The target is a LAGLIDADG homing endonuclease domain-containing protein from the Parcubacteria group.

Target sequence: MLEKSRLTKLYVQKKLSVSVMAGQLKCSEHKVNYWLTKHGIEKRSISDAIYQMHHPRGDPFLFQPPRTVHDGILYGMGLGLYWGEGSKRGKGGVRLCNTDARLIKRFIVFLDKVFGIKKNKLKFGLQIFQDLSRNDVLDYWMRELKVKENQFYKVIVSKVRGEGTYKYKSEHGVLTVHFNNSRLKELICKHIDNIG

Starting minibinder: QNESEDYLKLLQKAASIMFRFFMYFRKFSKKSGSDTKSGFLDFEKYFIDNPDEIFPDENFEKNAMKLFKEFLKKYFSGELAKKFLKFIDS

Computed backbone of the complex, before any changes:
Amino acid sequence: MLEKSRLTKLYVQKKLSVSVMAGQLKCSEHKVNYWLTKHGIEKRSISDAIYQMHHPRGDPFLFQPPRTVHDGILYGMGLGLYWGEGSKRGKGGVRLCNTDARLIKRFIVFLDKVFGIKKNKLKFGLQIFQDLSRNDVLDYWMRELKVKENQFYKVIVSKVRGEGTYKYKSEHGVLTVHFNNSRLKELICKHIDNIG
Amino acid sequence: QNESEDYLKLLQKAASIMFRFFMYFRKFSKKSGSDTKSGFLDFEKYFIDNPDEIFPDENFEKNAMKLFKEFLKKYFSGELAKKFLKFIDS
């Protein structure tokens, strides 16, 4: 039996490989893996290694605790927006969509001030119906958000259904903010769970 | 250091109440069939524009709720405001 506290020190705190731990503990790697799992210690994966290769300087984000009441308001508001409108669980990264430019702008500020995500690191999806001008709607969002065209994915054009109702609801289509990092999404969701 | 921890706790309370207010806007918008969630951003501005002396202390949540209810009465029609206020208290 390998004690949890000892495995935690070696695996989590010292970040040793299972192979090195097996050598130090004078046991098999299978025994180390068994007790890591038995104690509920989360094992590193191939995906963690791939992530480190793509992010050699660590996470491209950093939680910045609120320092003023205004920052606390922004923090709570941003979590609320993601709770209500964001893609929370599953495979992808941070994704939030809305037709309201004010909402999108506040979410972008939230990502910057609370998690250090600069606007030029974001990508945008735009979905419009056929009755809207692609160039006019794209120009609208570029001006409102003060972002470049190369930050947009290919615009998705859809056929119109219930034309009158839809026209009144989405004059400028639906904008999606993307930040392709599932670890940030998981962190945002953790903050939502803690605040709610 | 002690004061920094107490202040951080008050900031967390401010965040929690703003999260709750957004929840109220979203839920009521769905229940009423009225688009009331767009008013949330106008409330954030209204809240920020009020004097800082309301926060940060032990009365923060009570004062924030009072301010929220005052906003709803001014921002929405009398009937919609009454329904929203009743929803919050339920």

All structures and binding effects here are computed predictions, not experimental measurements.

## Step 1

Problem: Binder Leu11 contacts target residues Pro66 to Val69, Phe22 meets target Gly80, Leu81 and Trp83, and Leu41 meets target Arg102 and Leu103. Do p.Leu11Ile, p.Phe22Met and p.Leu41Val strengthen, weaken or preserve binding?

Solution: They strengthen it, by this estimate, and become the running best. Ile11 keeps the same partners, Met22 trades target Trp83 for Met77, and Val41 adds target Arg106. Binder Tyr7 and Ser38 gain hydrogen bonds. Flexible methionine may fit better, but no mutation earns individual credit.

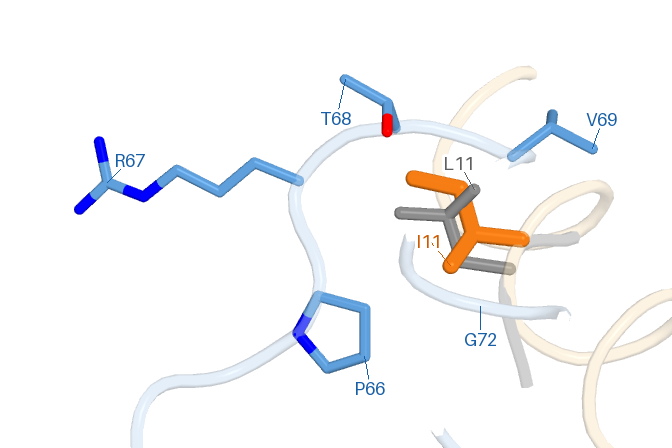
The p.Leu11Ile site, with the old side chain gray, the new orange, and target Pro66 to Val69 blue. Each close-up shows one of several predicted models, with close polar atoms joined by dashes; the text counts only contacts that most of the models share.

## Step 2

Problem: On the binder's first helix, Ala15 touches target Gly72 and Tyr75, Met18 touches target Ile73, Gly76 and Met77, and Phe19 lies against target Leu79, Trp83, Ile192 and Ile195. How do p.Ala15Glu, p.Met18Gln and p.Phe19Tyr affect the bound state?

Solution: It is predicted to be greatly destabilised, and the running best stands. No reliable binding arrangement emerges. Burying polar groups against this hydrophobic surface is probably costly.

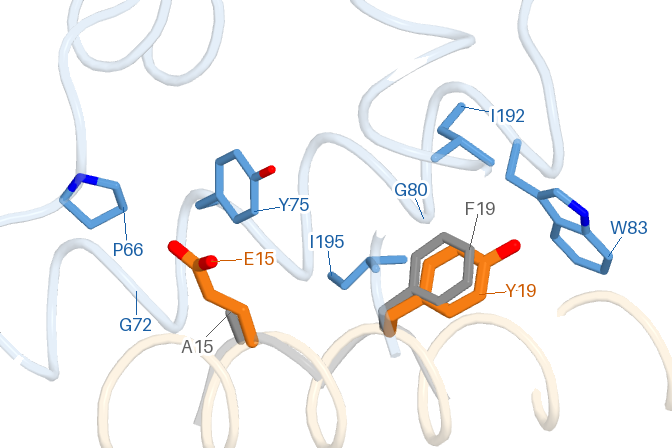
Mutations p.Phe19Tyr and p.Ala15Glu, overlaid on the earlier pose, near target Tyr75, Trp83 and Ile195.

## Step 3

Problem: On the binder's second helix, Ile48 contacts target His70 and Ile73, while Pro51 has no lasting partner. How do p.Ile48Lys and p.Pro51Ala affect the favourability of binding?

Solution: Predicted favourability goes up, and both are carried forward. Lys48 keeps both contacts and adds a backbone hydrogen bond to target His70, despite the nearby positive charge of target Arg106. Ala51 grazes target Val69 and Ile73. Removing proline may relax the helix, though the two effects cannot be separated.

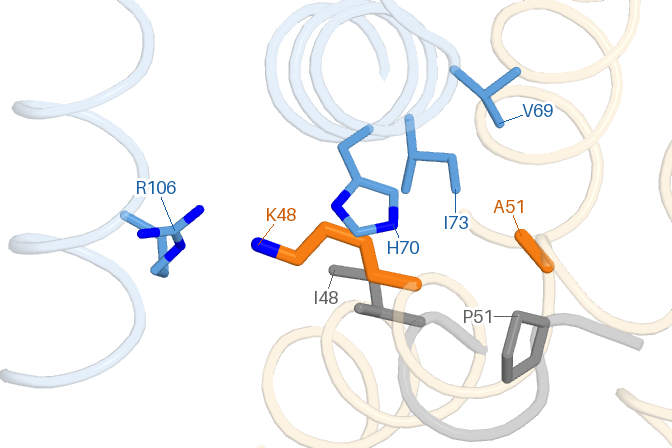
Mutations p.Ile48Lys and p.Pro51Ala beside target His70, Ile73 and Arg106.

## Step 4

Problem: Binder Met18 touches target Ile73, Gly76 and Met77, Val41 touches target Arg102 and Arg106, and Asp42 forms a salt bridge with that Arg102. Do p.Met18Leu, p.Val41Tyr and p.Asp42Glu render the binder less effective?

Solution: Yes, far less in the prediction, so they are dropped. Tyr41 and Glu42 keep their partners, but binder Leu18 and Met22 lose target Met77, and binder Phe40 shifts onto it from target Leu81. Branched leucine or bulky tyrosine may disturb the packing.

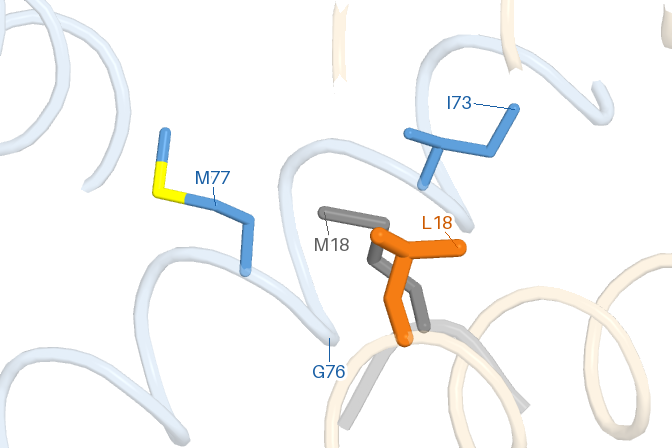
Mutation p.Met18Leu beside target Ile73, Gly76 and Met77.

## Step 5

Problem: Binder Ala15 meets target Gly72 and Tyr75, while Phe19 spans a target patch including Leu79, Trp83, Ile192 and Ile195. Do p.Ala15Val and p.Phe19Leu strengthen, weaken or preserve binding?

Solution: They weaken it greatly, by this estimate, and are discarded. Val15 adds target Ile195, but Leu19 retains only target Leu79 and Ile195. Losing the aromatic ring's reach is the likelier cause, although valine may contribute.

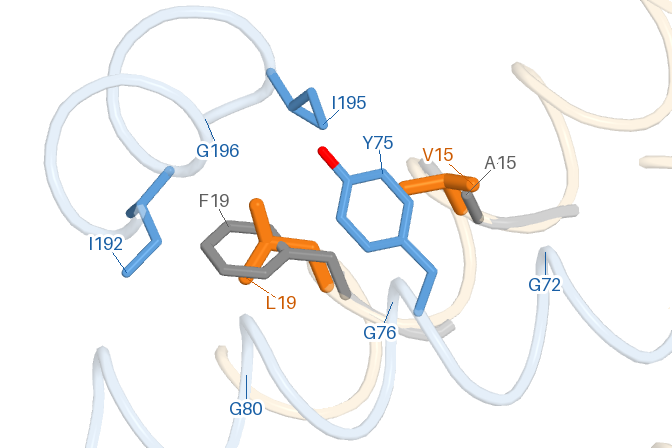
Mutations p.Phe19Leu and p.Ala15Val near target Tyr75, Ile192 and Ile195.

## Step 6

Problem: Binder Tyr7 contacts target Thr68 and hydrogen-bonds to the backbone of target Val69; binder Lys48 contacts target His70 and Ile73. How would you characterise the bound state after p.Tyr7Arg and p.Lys48Arg?

Solution: As modelled, it is about equally stable, so the running best stays. Arg7 only brushes target Arg67. Arg48 keeps the backbone hydrogen bond to target His70 but rests only against target Ile73. The tyrosine's contacts appear dispensable.

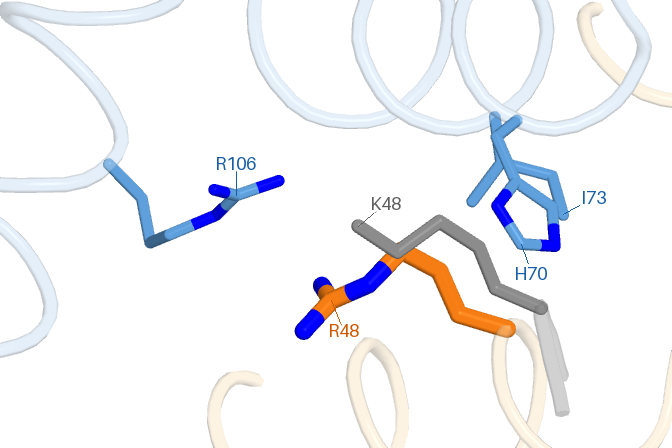
Mutation p.Lys48Arg with target His70, Ile73 and Arg106.

## Step 7

Problem: Binder Ala15 touches target Gly72 and Tyr75. Binder Arg26 contacts target Trp83, hydrogen-bonds to the target's Gly84 backbone and forms a salt bridge with its Glu85. How does the favourability of binding respond to p.Ala15Gly and p.Arg26Phe?

Solution: Computed favourability rises, giving a new running best. Phe26 lies against target Leu81, Gly84 and Glu85, while Gly15 makes little contact. Binder Ser38 regains a hydrogen bond to target Asp100, and Phe40 adds target Met77. Aromatic packing may outweigh the lost salt bridge, or glycine may let the helix settle.

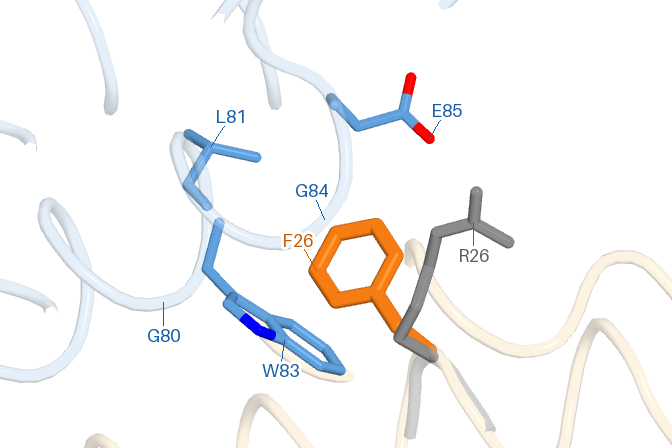
Mutation p.Arg26Phe near target Leu81, Trp83, Gly84 and Glu85.

## Step 8

Problem: Binder Asp6 has no stable target contact, while Tyr7 meets the target loop at Thr68 and Val69. Do p.Asp6Lys and p.Tyr7Leu make the binder less effective?

Solution: No, it is predicted to be about equally effective, and neither is kept. Lys6 finds no partner and Leu7 skims target Arg67, again suggesting that the tyrosine's hydrogen bond adds little.

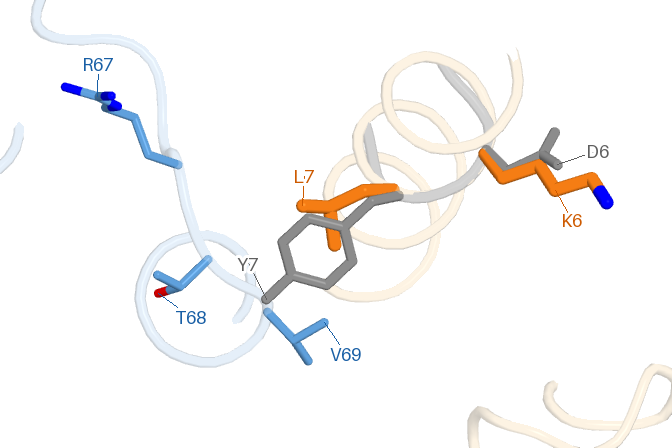
Mutations p.Tyr7Leu and p.Asp6Lys with target Arg67, Thr68 and Val69.

## Step 9

Problem: Binder Phe26 contacts target Leu81, Gly84 and Glu85, and Lys48 contacts target His70 and Ile73. What is your best estimate of how p.Phe26Met and p.Lys48Leu affect binding?

Solution: They roughly preserve predicted binding, leaving the running best unchanged. Met26 covers target Leu81, Trp83 and Gly84, so another hydrophobic side chain seems adequate. Leu48 loses both the backbone hydrogen bond and the like charge near target Arg106, changes that may cancel.

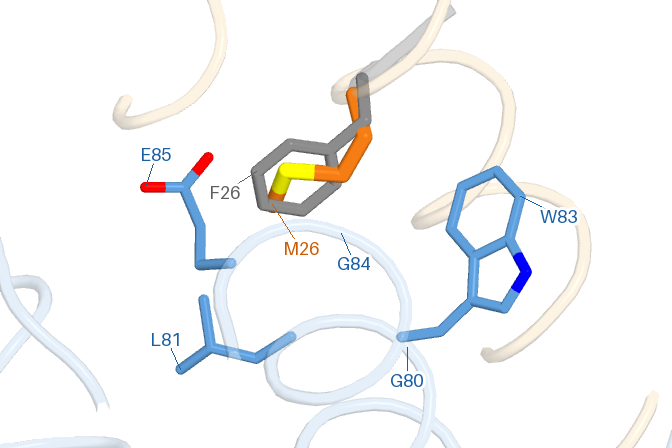
Mutation p.Phe26Met beside target Leu81, Trp83 and Gly84.

## Step 10

Problem: Binder Phe47 rests on target Ile73, and the binder's own Tyr75, on its third helix, grazes target Arg102. What impact do p.Phe47Leu and p.Tyr75Met have on the bound state?

Solution: Its modelled stability is essentially unaltered, and neither is adopted. Leu47 still reaches target Ile73, while Met75 makes no lasting contact. A smaller hydrophobic side chain apparently suffices at position 47.

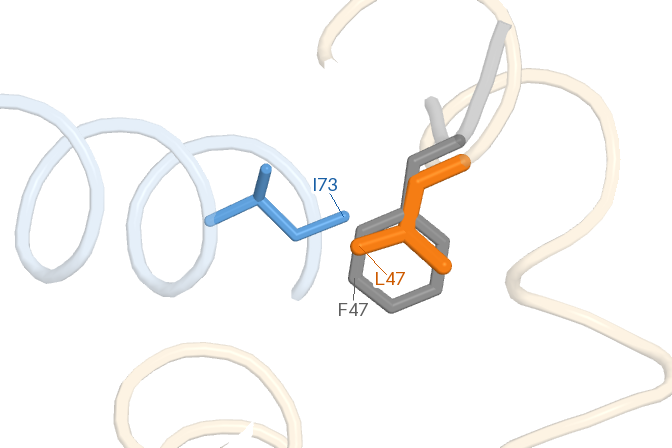
Mutation p.Phe47Leu beside target Ile73.

## Step 11

Problem: Binder Leu10 touches target Val69, Glu44 touches target Met77 and pairs with target Arg106, and Phe47 touches target Ile73. How is the favourability of binding affected by p.Leu10Lys, p.Glu44Pro and p.Phe47Gln?

Solution: It falls sharply in the prediction, so the running best remains. Lys10 loses contact, Pro44 loses the salt bridge, and Gln47 scarcely reaches target Ile73. Binder Lys48 also loses its hydrogen bond. Proline may distort the second helix, compounding the loss of hydrophobic packing.

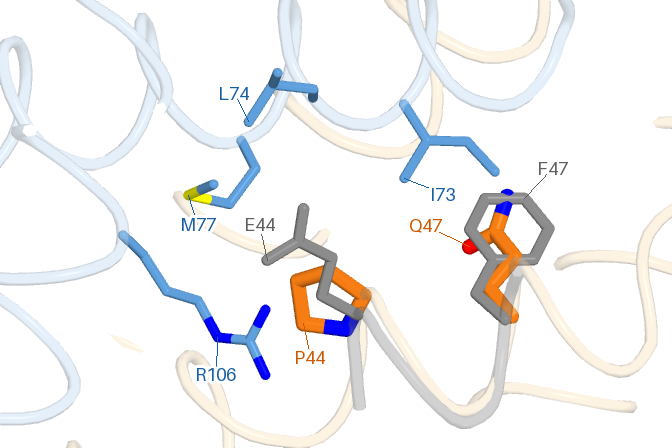
Mutations p.Glu44Pro and p.Phe47Gln near target Ile73, Met77 and Arg106.

## Step 12

Problem: Binder Ile11 lies along target Pro66 to Val69, and Gly15 lightly touches target Gly72, Gly76 and Ile195. Do p.Ile11Phe and p.Gly15Pro render the binder less effective?

Solution: Yes, predicted binding is weaker, and both are dropped. Phe11 keeps the loop contacts and Pro15 meets target Gly72 and Tyr75, but binder Tyr7, Lys48 and Phe55 each lose an interaction. A helical proline or the larger ring may shift the binder.

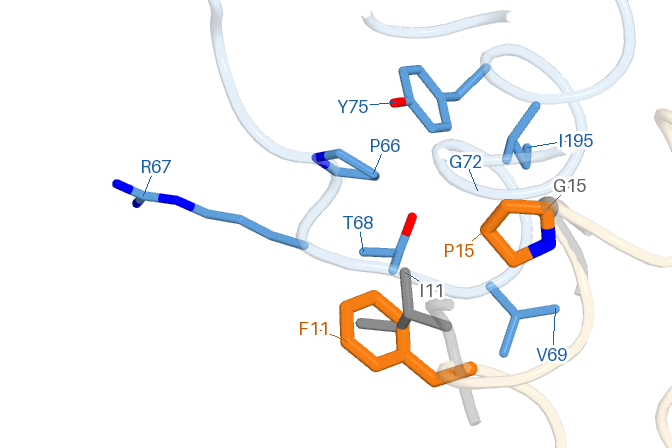
Mutations p.Ile11Phe and p.Gly15Pro with target Pro66 to Val69, Gly72 and Tyr75.

## Step 13

Problem: Binder Tyr7 and Ser38 hydrogen-bond to target Val69 and Asp100, respectively, and Phe40 contacts target Met77, Leu81, Leu103 and Arg106. Do p.Tyr7Gln, p.Ser38Tyr and p.Phe40Ile strengthen, weaken or preserve binding?

Solution: They roughly preserve it, by this estimate, and are not retained. Both hydrogen bonds disappear, and Ile40 keeps only target Met77 and Leu103. New contacts, binder Phe26 with target Trp83 and binder Val41 with target Leu103, may compensate.

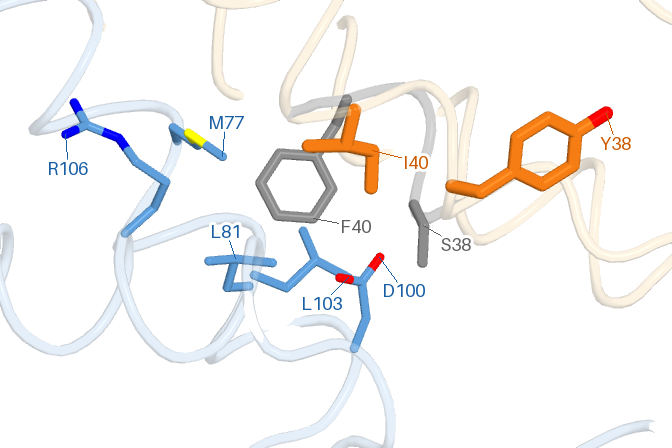
Mutations p.Phe40Ile and p.Ser38Tyr near target Met77, Asp100 and Leu103.

## Step 14

Problem: Binder Tyr7 meets target Thr68 and Val69, while the binder's third-helix Lys73 has no steady partner. How do p.Tyr7Leu and p.Lys73Arg affect the bound state?

Solution: Its computed stability is much the same, and the running best stands. Leu7 brushes target Arg67 and binder Arg73 remains unengaged, suggesting that both positions are permissive.

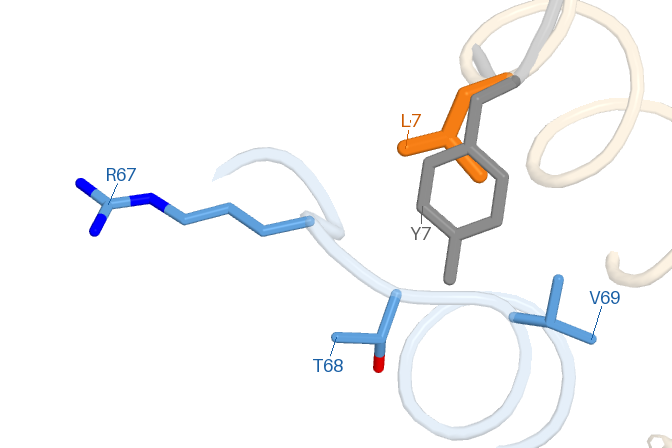
Mutation p.Tyr7Leu beside target Arg67, Thr68 and Val69.

## Step 15

Problem: Binder Gly15 skims target Gly72, Gly76 and Ile195, and Phe55 contacts target Val69. How do p.Gly15Thr and p.Phe55Tyr change the favourability of binding?

Solution: Predicted favourability is largely unaffected, and neither is kept. Tyr55 retains its partner. Thr15 touches target Tyr75 and hydrogen-bonds to the target's Gly72 backbone, gains perhaps offset as binder Phe19 loses target Gly76 and Gly196.

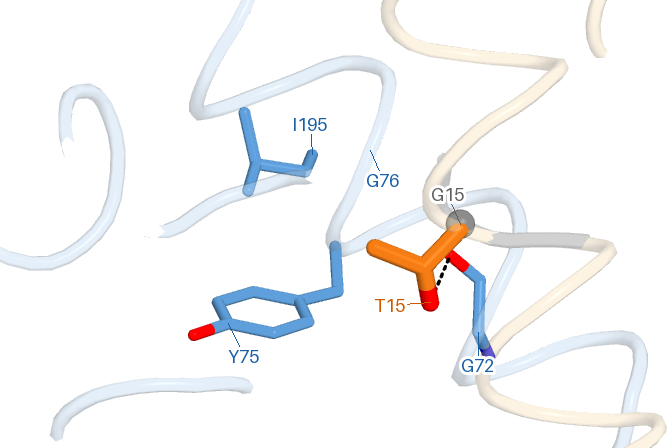
Mutation p.Gly15Thr near target Gly72, Tyr75, Gly76 and Ile195.

## What the predictions favour

The overall best design comes from step 7 and is predicted to bind far better than the start. It carries p.Leu11Ile, p.Ala15Gly, p.Phe22Met, p.Arg26Phe, p.Leu41Val, p.Ile48Lys and p.Pro51Ala.

Final sequence: QNESEDYLKLIQKAGSIMFRFMMYFFKFSKKSGSDTKSGFVDFEKYFKDNADEIFPDENFEKNAMKLFKEFLKKYFSGELAKKFLKFIDS

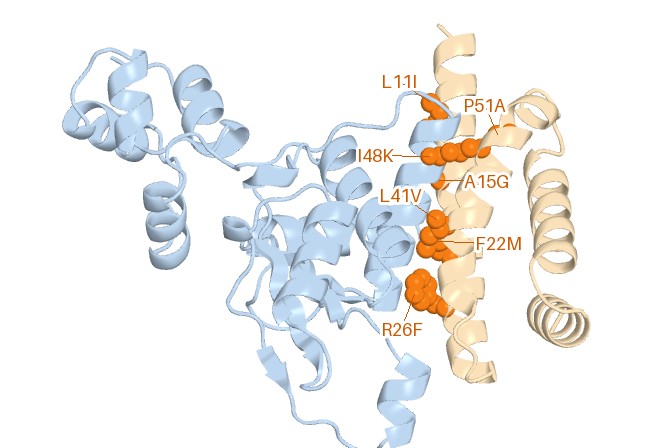
The final complex, with the target pale blue, the binder pale orange and side chains that differ from the start as orange spheres.

The predictions favour a hydrophobic face on the binder's first helix: Ile11 against the target's Pro66 to Val69 loop, Met18 and Met22 around target Met77, and phenylalanine or methionine at 26 over target Leu81. Binder Phe19 reaches most widely, spanning target Leu79, Trp83, Ile192 and Ile195. Nearby position 15 accepts glycine or threonine.

On the second helix, they favour hydrophobic side chains at 40 and 47, facing target Met77 and Ile73. Compact Val41 and acidic Asp42 and Glu44 face target Arg102 and Arg106. Binder positions 7, 38 and 48 tolerate variety.

The predictions argue against a polar patch across binder positions 15, 18 and 19, a smaller side chain at 19, proline at 15 or 44, and leucine at 18 combined with tyrosine at 41. Each warning is an inference from mutations made together.